# Shaping a minibinder against a DUF3850 domain-containing protein

Let's begin with a tryptophan. It sat in a loop of our target, a DUF3850 domain-containing protein, at a site that mixed loops with helices and oily side chains with charged ones. Facing it was a 64-residue minibinder with two helices. Every structure and binding effect here was computed rather than measured, and could be mistaken.

Here is the target: MFRLWGKIWKDNHLLKDTVICDDSEDTRTHKIFRGLESICYEMDLGNPIWLESTVRHFKKHGKARFYQDNFIEQIDFDYLEIQVIEEDDE

And here is the starting binder: HLTRAERAMLKIRAARRKFEEAIRFLENMLANGEVDRQEFEEIHTYDIEIYESQVARFLRRRAQ

Backbone model:
């Protein structure tokens, strides 16, 4: 099962987190984007824009960090991080 | 002096520039083989929709 972990960080403190599960028949990219949309909805955020560094880091590490530059609106945390995590036996 | 709406438009224009740079870079990644055609099309479509959605959300929240 595909699982996406969303985390809000400020001053090296994890303020909030959630895990989105997706067992649908879809591409990995679509599941990542849909999972990110669900995380942002839960956290009352606009979906962030993927910048060059965001895409490169995600392709290499399975993690993306979204800072103030990735949002038009002002955020009151340091970054939102998403991470594709290993799924458990279901 | 700038109104609230004019300051908001300046932020949107700065974000548009960042968005356009991100799209141009994604095109370069395709050309260099760092992403394939399917990944490129999925990310490209998503970024356009997200930029427009962020602008709309930003304007709604600042107007209220």
């Amino acid at each position: 099962m595909f699982r996406l972990w969303g985390k809000i960080w400020k001053d090296n403190h994890l303020l909030k987190d959630t895990v989105i599960c997706d067992d649908s028949e879809d591409t990995r990219t679509h599941k990542i984007f849909r999972g990110l949309e669900s995380i942002c909805y839960e956290m009352d955020l606009g979906n962030p824009i993927w910048l060059e560094s965001t895409v490169r880091h995600f392709k290499k590490h399975g993690k993306a960090r979204f800072y103030q530059d990735n949002f038009i609106e002002q955020i009151d945390f340091d970054y939102l991080e998403i991470q594709v995590i290993e799924e458990d036996d279901e | 002096h700038l109104t609230r709406a004019e300051r908001a438009m300046l932020k949107i224009r700065a974000a548009r520039r960042k968005f356009e740079e991100a799209i141009r870079f994604l095109e370069n990644m395709l050309a260099n083989g760092e992403v394939d055609r399917q990944e490129f099309e999925e990310i490209h479509t998503y970024d356009i929709e997200i930029y427009e959605s962020q602008v709309a959300r930003f304007l709604r929240r600042r107007a209220q």

The binder's first helix lay against target residues including L51, R56 and D69, while its second ran from target T27 and F33 to the loops carrying D44 and I72. Each mutant was made from the best design so far and compared with it.

## 1. F to V at position 25

With F to V at position 25, the predicted grip on the target loosened sharply. In the first helix, F25 had rested against target E52 and R56, and the mutant could not be placed reliably. Valine was probably too short to reach those side chains. Phenylalanine stayed.

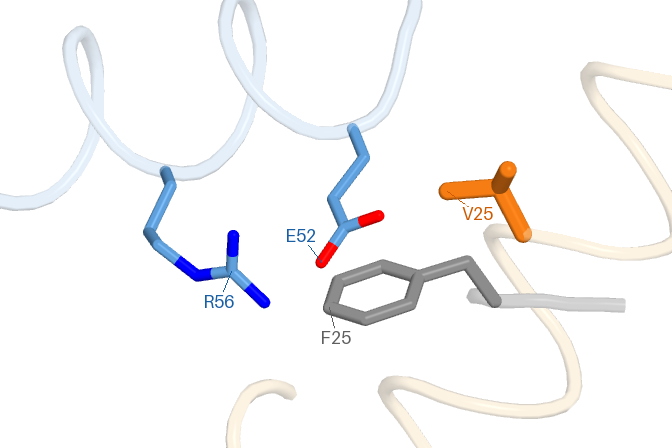
F to V at position 25, with the old side chain in gray, the new one in orange, and target E52 and R56 in blue. The close-ups each come from a single predicted structure, whose polar contacts are dashed; the discussion ignores those that don't recur across predictions.

## 2. I to E at position 43

With I to E at position 43 in place, the binder was expected to bind far worse. This second-helix isoleucine had touched target F33, and no trustworthy complex emerged without it. Burying a charge beside an aromatic ring was likely costly, and the mutation was dropped.

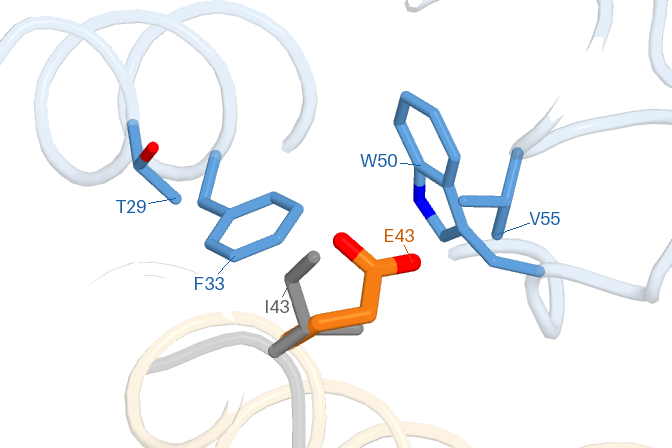
I to E at position 43, laid onto the earlier design's pose, with target T29, F33, W50 and V55.

## 3. Q to V at position 54

If you changed Q to V at position 54, predicted binding went down. From the second helix, Q54 had hydrogen-bonded to the backbone of target N47, N70 and I72. A valine side chain cannot make such bonds, which may explain why this mutant's placement was uncertain. Glutamine remained.

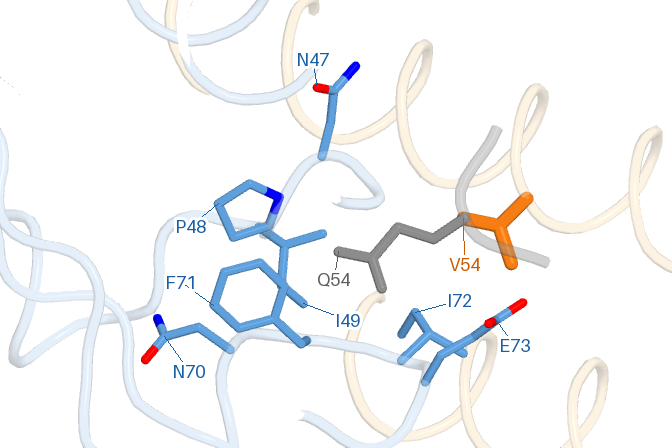
Q to V at position 54, among target N47, I49, N70 and I72.

## 4. D to W at position 47

The modelled grip tightened greatly with D to W at position 47. In the middle of the second helix, aspartate had only grazed target W50, whereas tryptophan nestled against target F33, W50 and V55. Covering that oily patch with a broad ring apparently outweighed losses elsewhere, including binder E34's salt bridge to target R56. This became the best design so far.

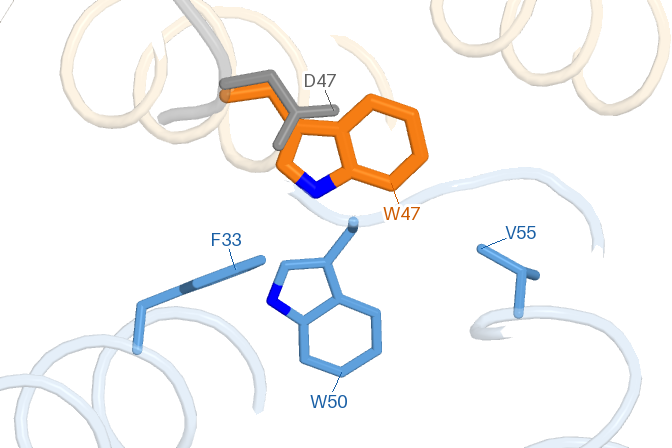
D to W at position 47, with target F33, W50 and V55.

## 5. A to Y at position 22, R to H at position 57

Carrying A to Y at position 22 and R to H at position 57, the binder was predicted to bind far worse. A22 had brushed target W50 and L51, while R57 had formed salt bridges with target D44 and E73. No dependable arrangement emerged. Tyrosine may have crowded the first helix, or histidine may have fallen short of the acids, but we cannot separate the two. Neither was kept.

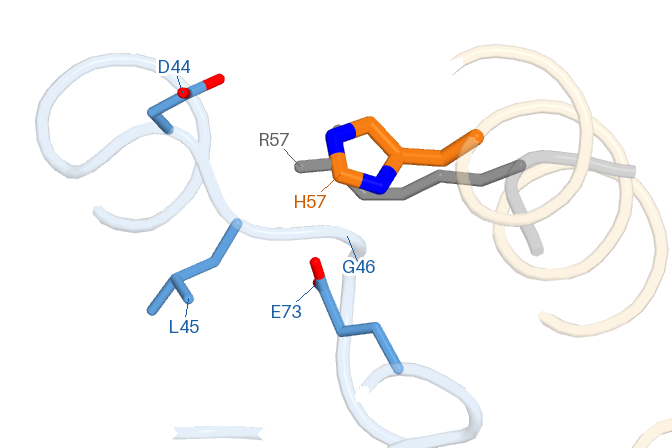
R to H at position 57, with target D44, L45, G46 and E73.

## 6. F to Y at position 19

If you swapped F to Y at position 19, computed binding stayed about level. Either ring, in the first helix, only skimmed target I49, so the added hydroxyl presumably had little to do. F19 was retained.

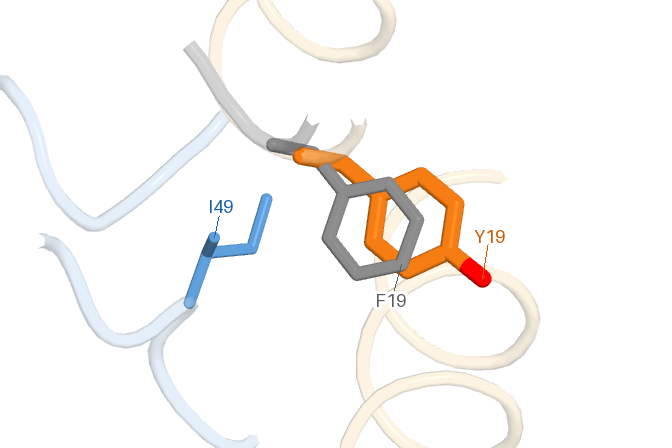
F to Y at position 19, beside target I49.

## 7. F to N at position 58

F to N at position 58 loosened the predicted grip a great deal. Late in the second helix, F58 had lain across target I72 and E73. Asparagine reached only I72, which also lost its contact with binder V55. A small polar amide seemed a poor cover for this loop, and the ring stayed.

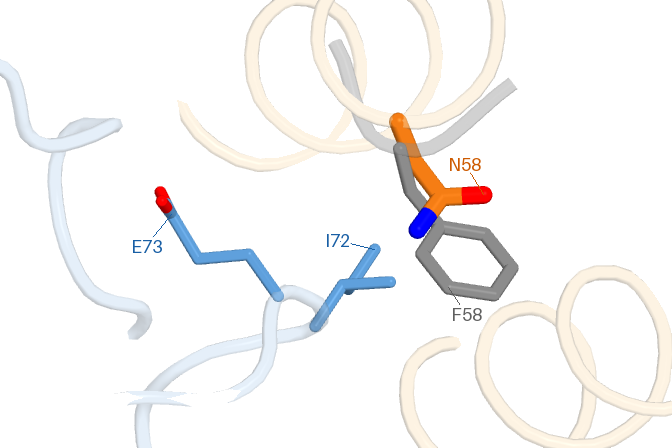
F to N at position 58, with target I72 and E73.

## 8. E to S at position 42, W to I at position 47

With E to S at position 42 and W to I at position 47, expected binding was far weaker. Serine traded glutamate's hydrogen bond to target T27 for one to target H30. Isoleucine made no lasting contact where tryptophan had met target F33, W50 and V55. This pair alone could not apportion the blame, and it was set aside.

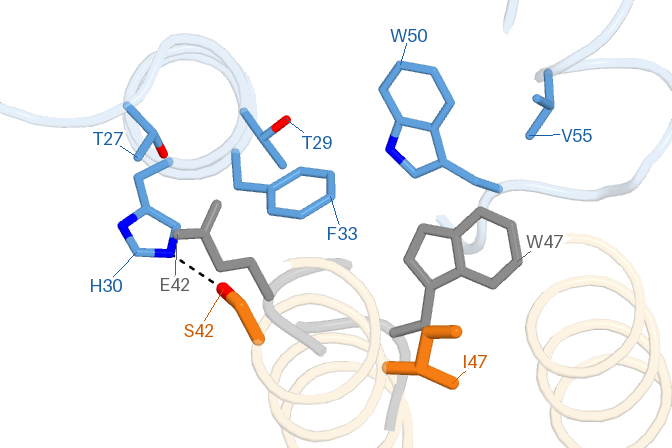
E to S at position 42 and W to I at position 47, with target T27, H30, F33, W50 and V55.

## 9. W to I at position 47

If you made only W to I at position 47, predicted binding fell steeply. The contacts with target F33, W50 and V55 vanished again, so this mutation sufficed for a large loss. Notice that isoleucine is oily too: the patch seemed to need reach and breadth as well. W47 stayed.

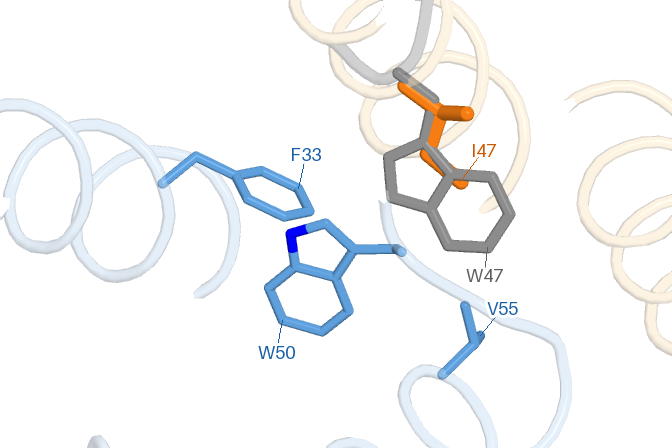
W to I at position 47, facing target F33, W50 and V55.

## 10. I to S at position 50, V to I at position 55

The computed grip hardly changed with I to S at position 50 and V to I at position 55. In the second helix, I50 had touched target F33, N47 and I49, while serine merely grazed N47. Binder position 55 met target I72 either way. Gains elsewhere, including binder E34's restored salt bridge to target R56, may have compensated. Neither mutation went forward.

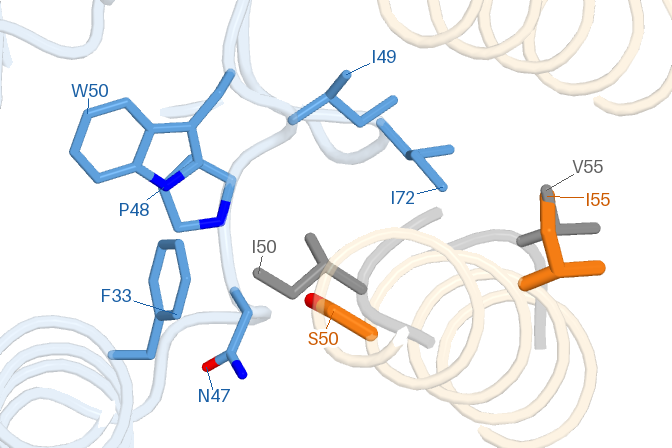
I to S at position 50 and V to I at position 55, with target F33, N47, I49 and I72.

## 11. A to W at position 15, E to Q at position 42

With A to W at position 15 and E to Q at position 42, the binder was predicted to bind worse. In the first helix, alanine had touched only target I72, and tryptophan added I49, N70 and F71. Glutamine kept the hydrogen bond to target T27. Binder Q54 and V55 lost some packing, but the contacts offered no clear explanation. Both mutations were dropped.

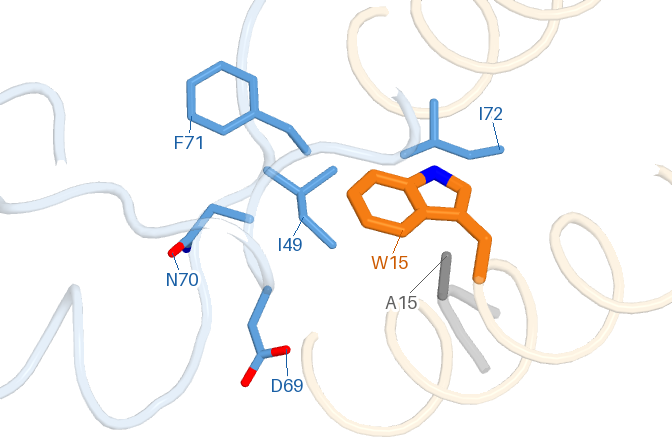
A to W at position 15, with target I49, N70, F71 and I72.

## 12. A to F at position 15, Y to A at position 46

If you combined A to F at position 15 with Y to A at position 46, modelled binding went up. F15 lay against target I49, N70, F71 and I72, while A46 kept target F33 but let go of H30. Remember that tryptophan at 15 had reached the same residues. Perhaps phenylalanine fitted more comfortably, or perhaps the accompanying mutations made the difference. Both mutations entered the best design so far.

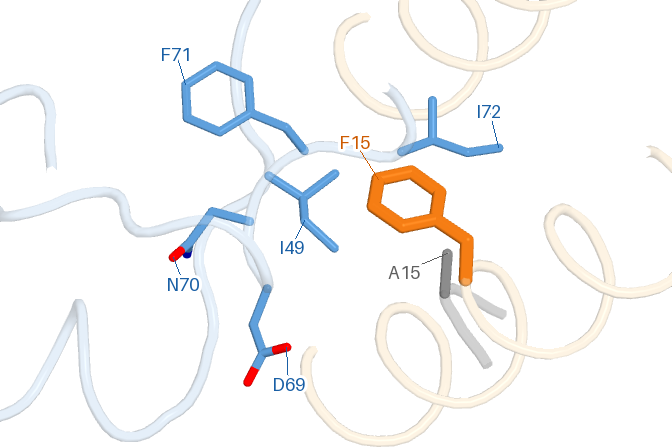
A to F at position 15, with target I49, N70, F71 and I72.

## 13. F to Y at position 25

With F to Y at position 25, the predicted grip neither tightened nor loosened appreciably. Both rings leaned on target E52, V55 and R56. Set beside the valine mutant, this suggested that a large ring mattered and its hydroxyl did not. F25 remained.

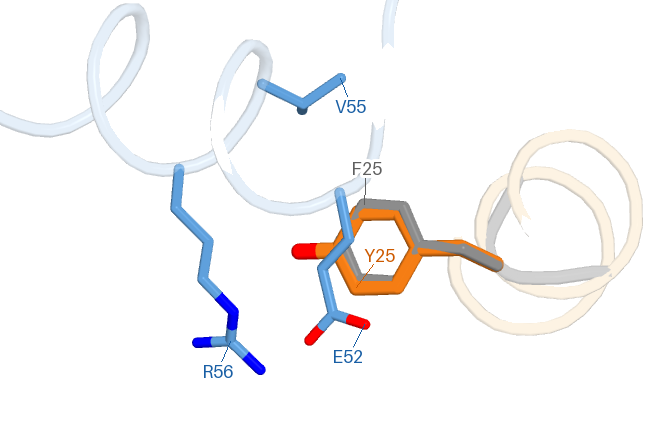
F to Y at position 25, with target E52, V55 and R56.

## 14. E to W at position 34

With E to W at position 34 in place, expected binding was much the same. In the loop between the binder's helices, glutamate had scarcely reached target K59, and tryptophan settled against it. Touching a flexible lysine was probably worth little, and the mutation was not kept.

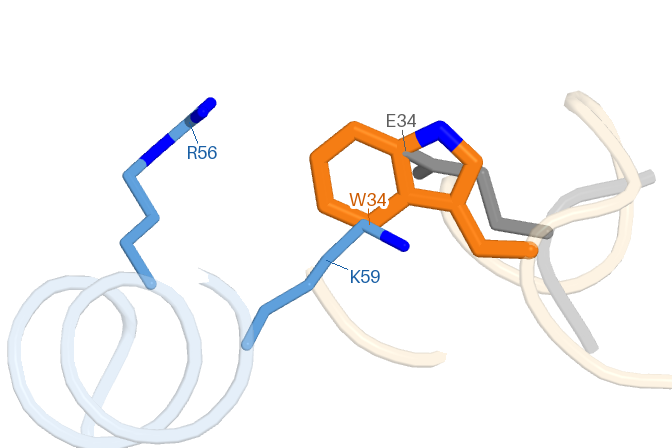
E to W at position 34, near target R56 and K59.

## 15. L to Y at position 30, I to S at position 50

If you made L to Y at position 30 and I to S at position 50, predicted binding roughly stayed put. Position 30, in the first helix, had no persistent target contact either way. Serine kept target N47 but lost F33, P48 and I49, while binder Q54 picked up target G46 and F71. Again I50 looked replaceable, though it was never changed alone. Neither mutation was adopted.

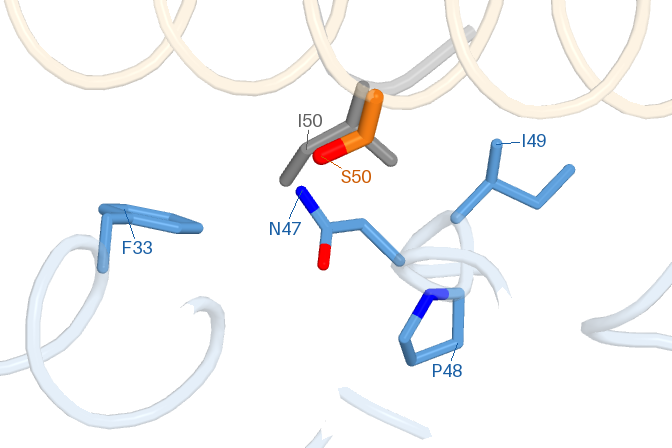
I to S at position 50, with target F33, N47, P48 and I49.

## 16. E to F at position 42

E to F at position 42 left the modelled grip about as it was. Phenylalanine gave up the hydrogen bond to target T27, kept T29 and H30, and reached F33. New packing plausibly balanced the lost polar contact. E42 stayed.

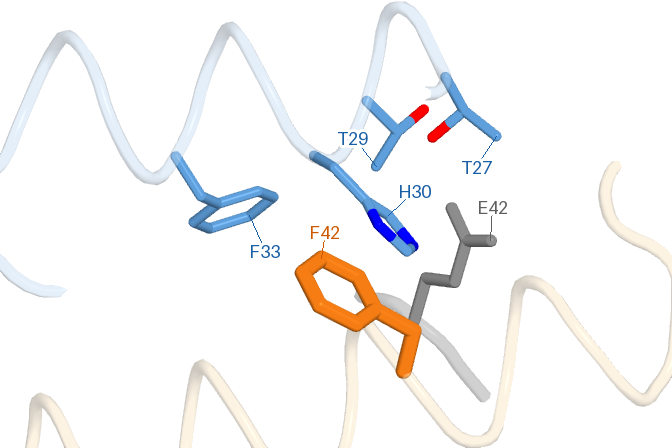
E to F at position 42, with target T27, T29, H30 and F33.

## What this target wanted

The best design overall was mutant 12, predicted to bind far better than the start. It carried A to F at position 15, Y to A at position 46 and D to W at position 47.

Here is its sequence: HLTRAERAMLKIRAFRRKFEEAIRFLENMLANGEVDRQEFEEIHTAWIEIYESQVARFLRRRAQ

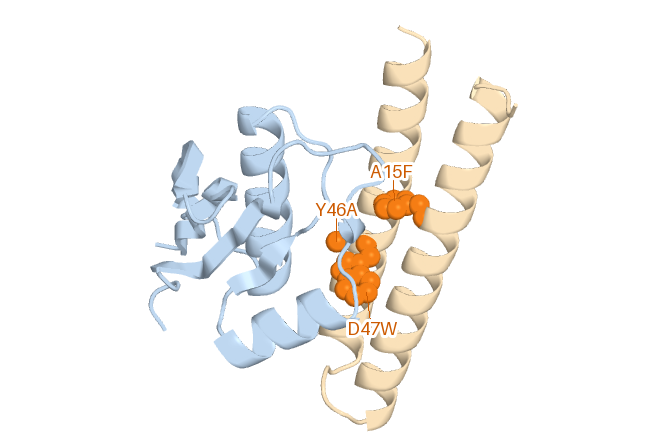
The whole final complex, with the target pale blue, the binder pale orange, and the side chains that differ from the start as orange spheres.

So what should you take home? Above all, the predictions favored tryptophan at binder position 47, against target F33, W50 and V55. They also favored an aromatic ring at 25 beside target E52 and R56, isoleucine at 43 against target F33, and phenylalanine at 58 over target I72 and E73. Binder F15 and A46 earned their credit only as a pair.

Among polar residues, the predictions favored binder Q54, bonding to the target's backbone. Keeping a long, positive R57 near target D44 and E73, and a small A22, looked prudent, although those were only changed together. Binder positions 19, 34 and 42, and probably 50, allowed some latitude.

The predictions argued against smaller side chains at 25, 47 and 58, a negative charge at 43, and valine at 54. Extra bulk alone was no guarantee: they favored rings sized to the surface beneath them, with the hydrogen bonds to the target's loops preserved.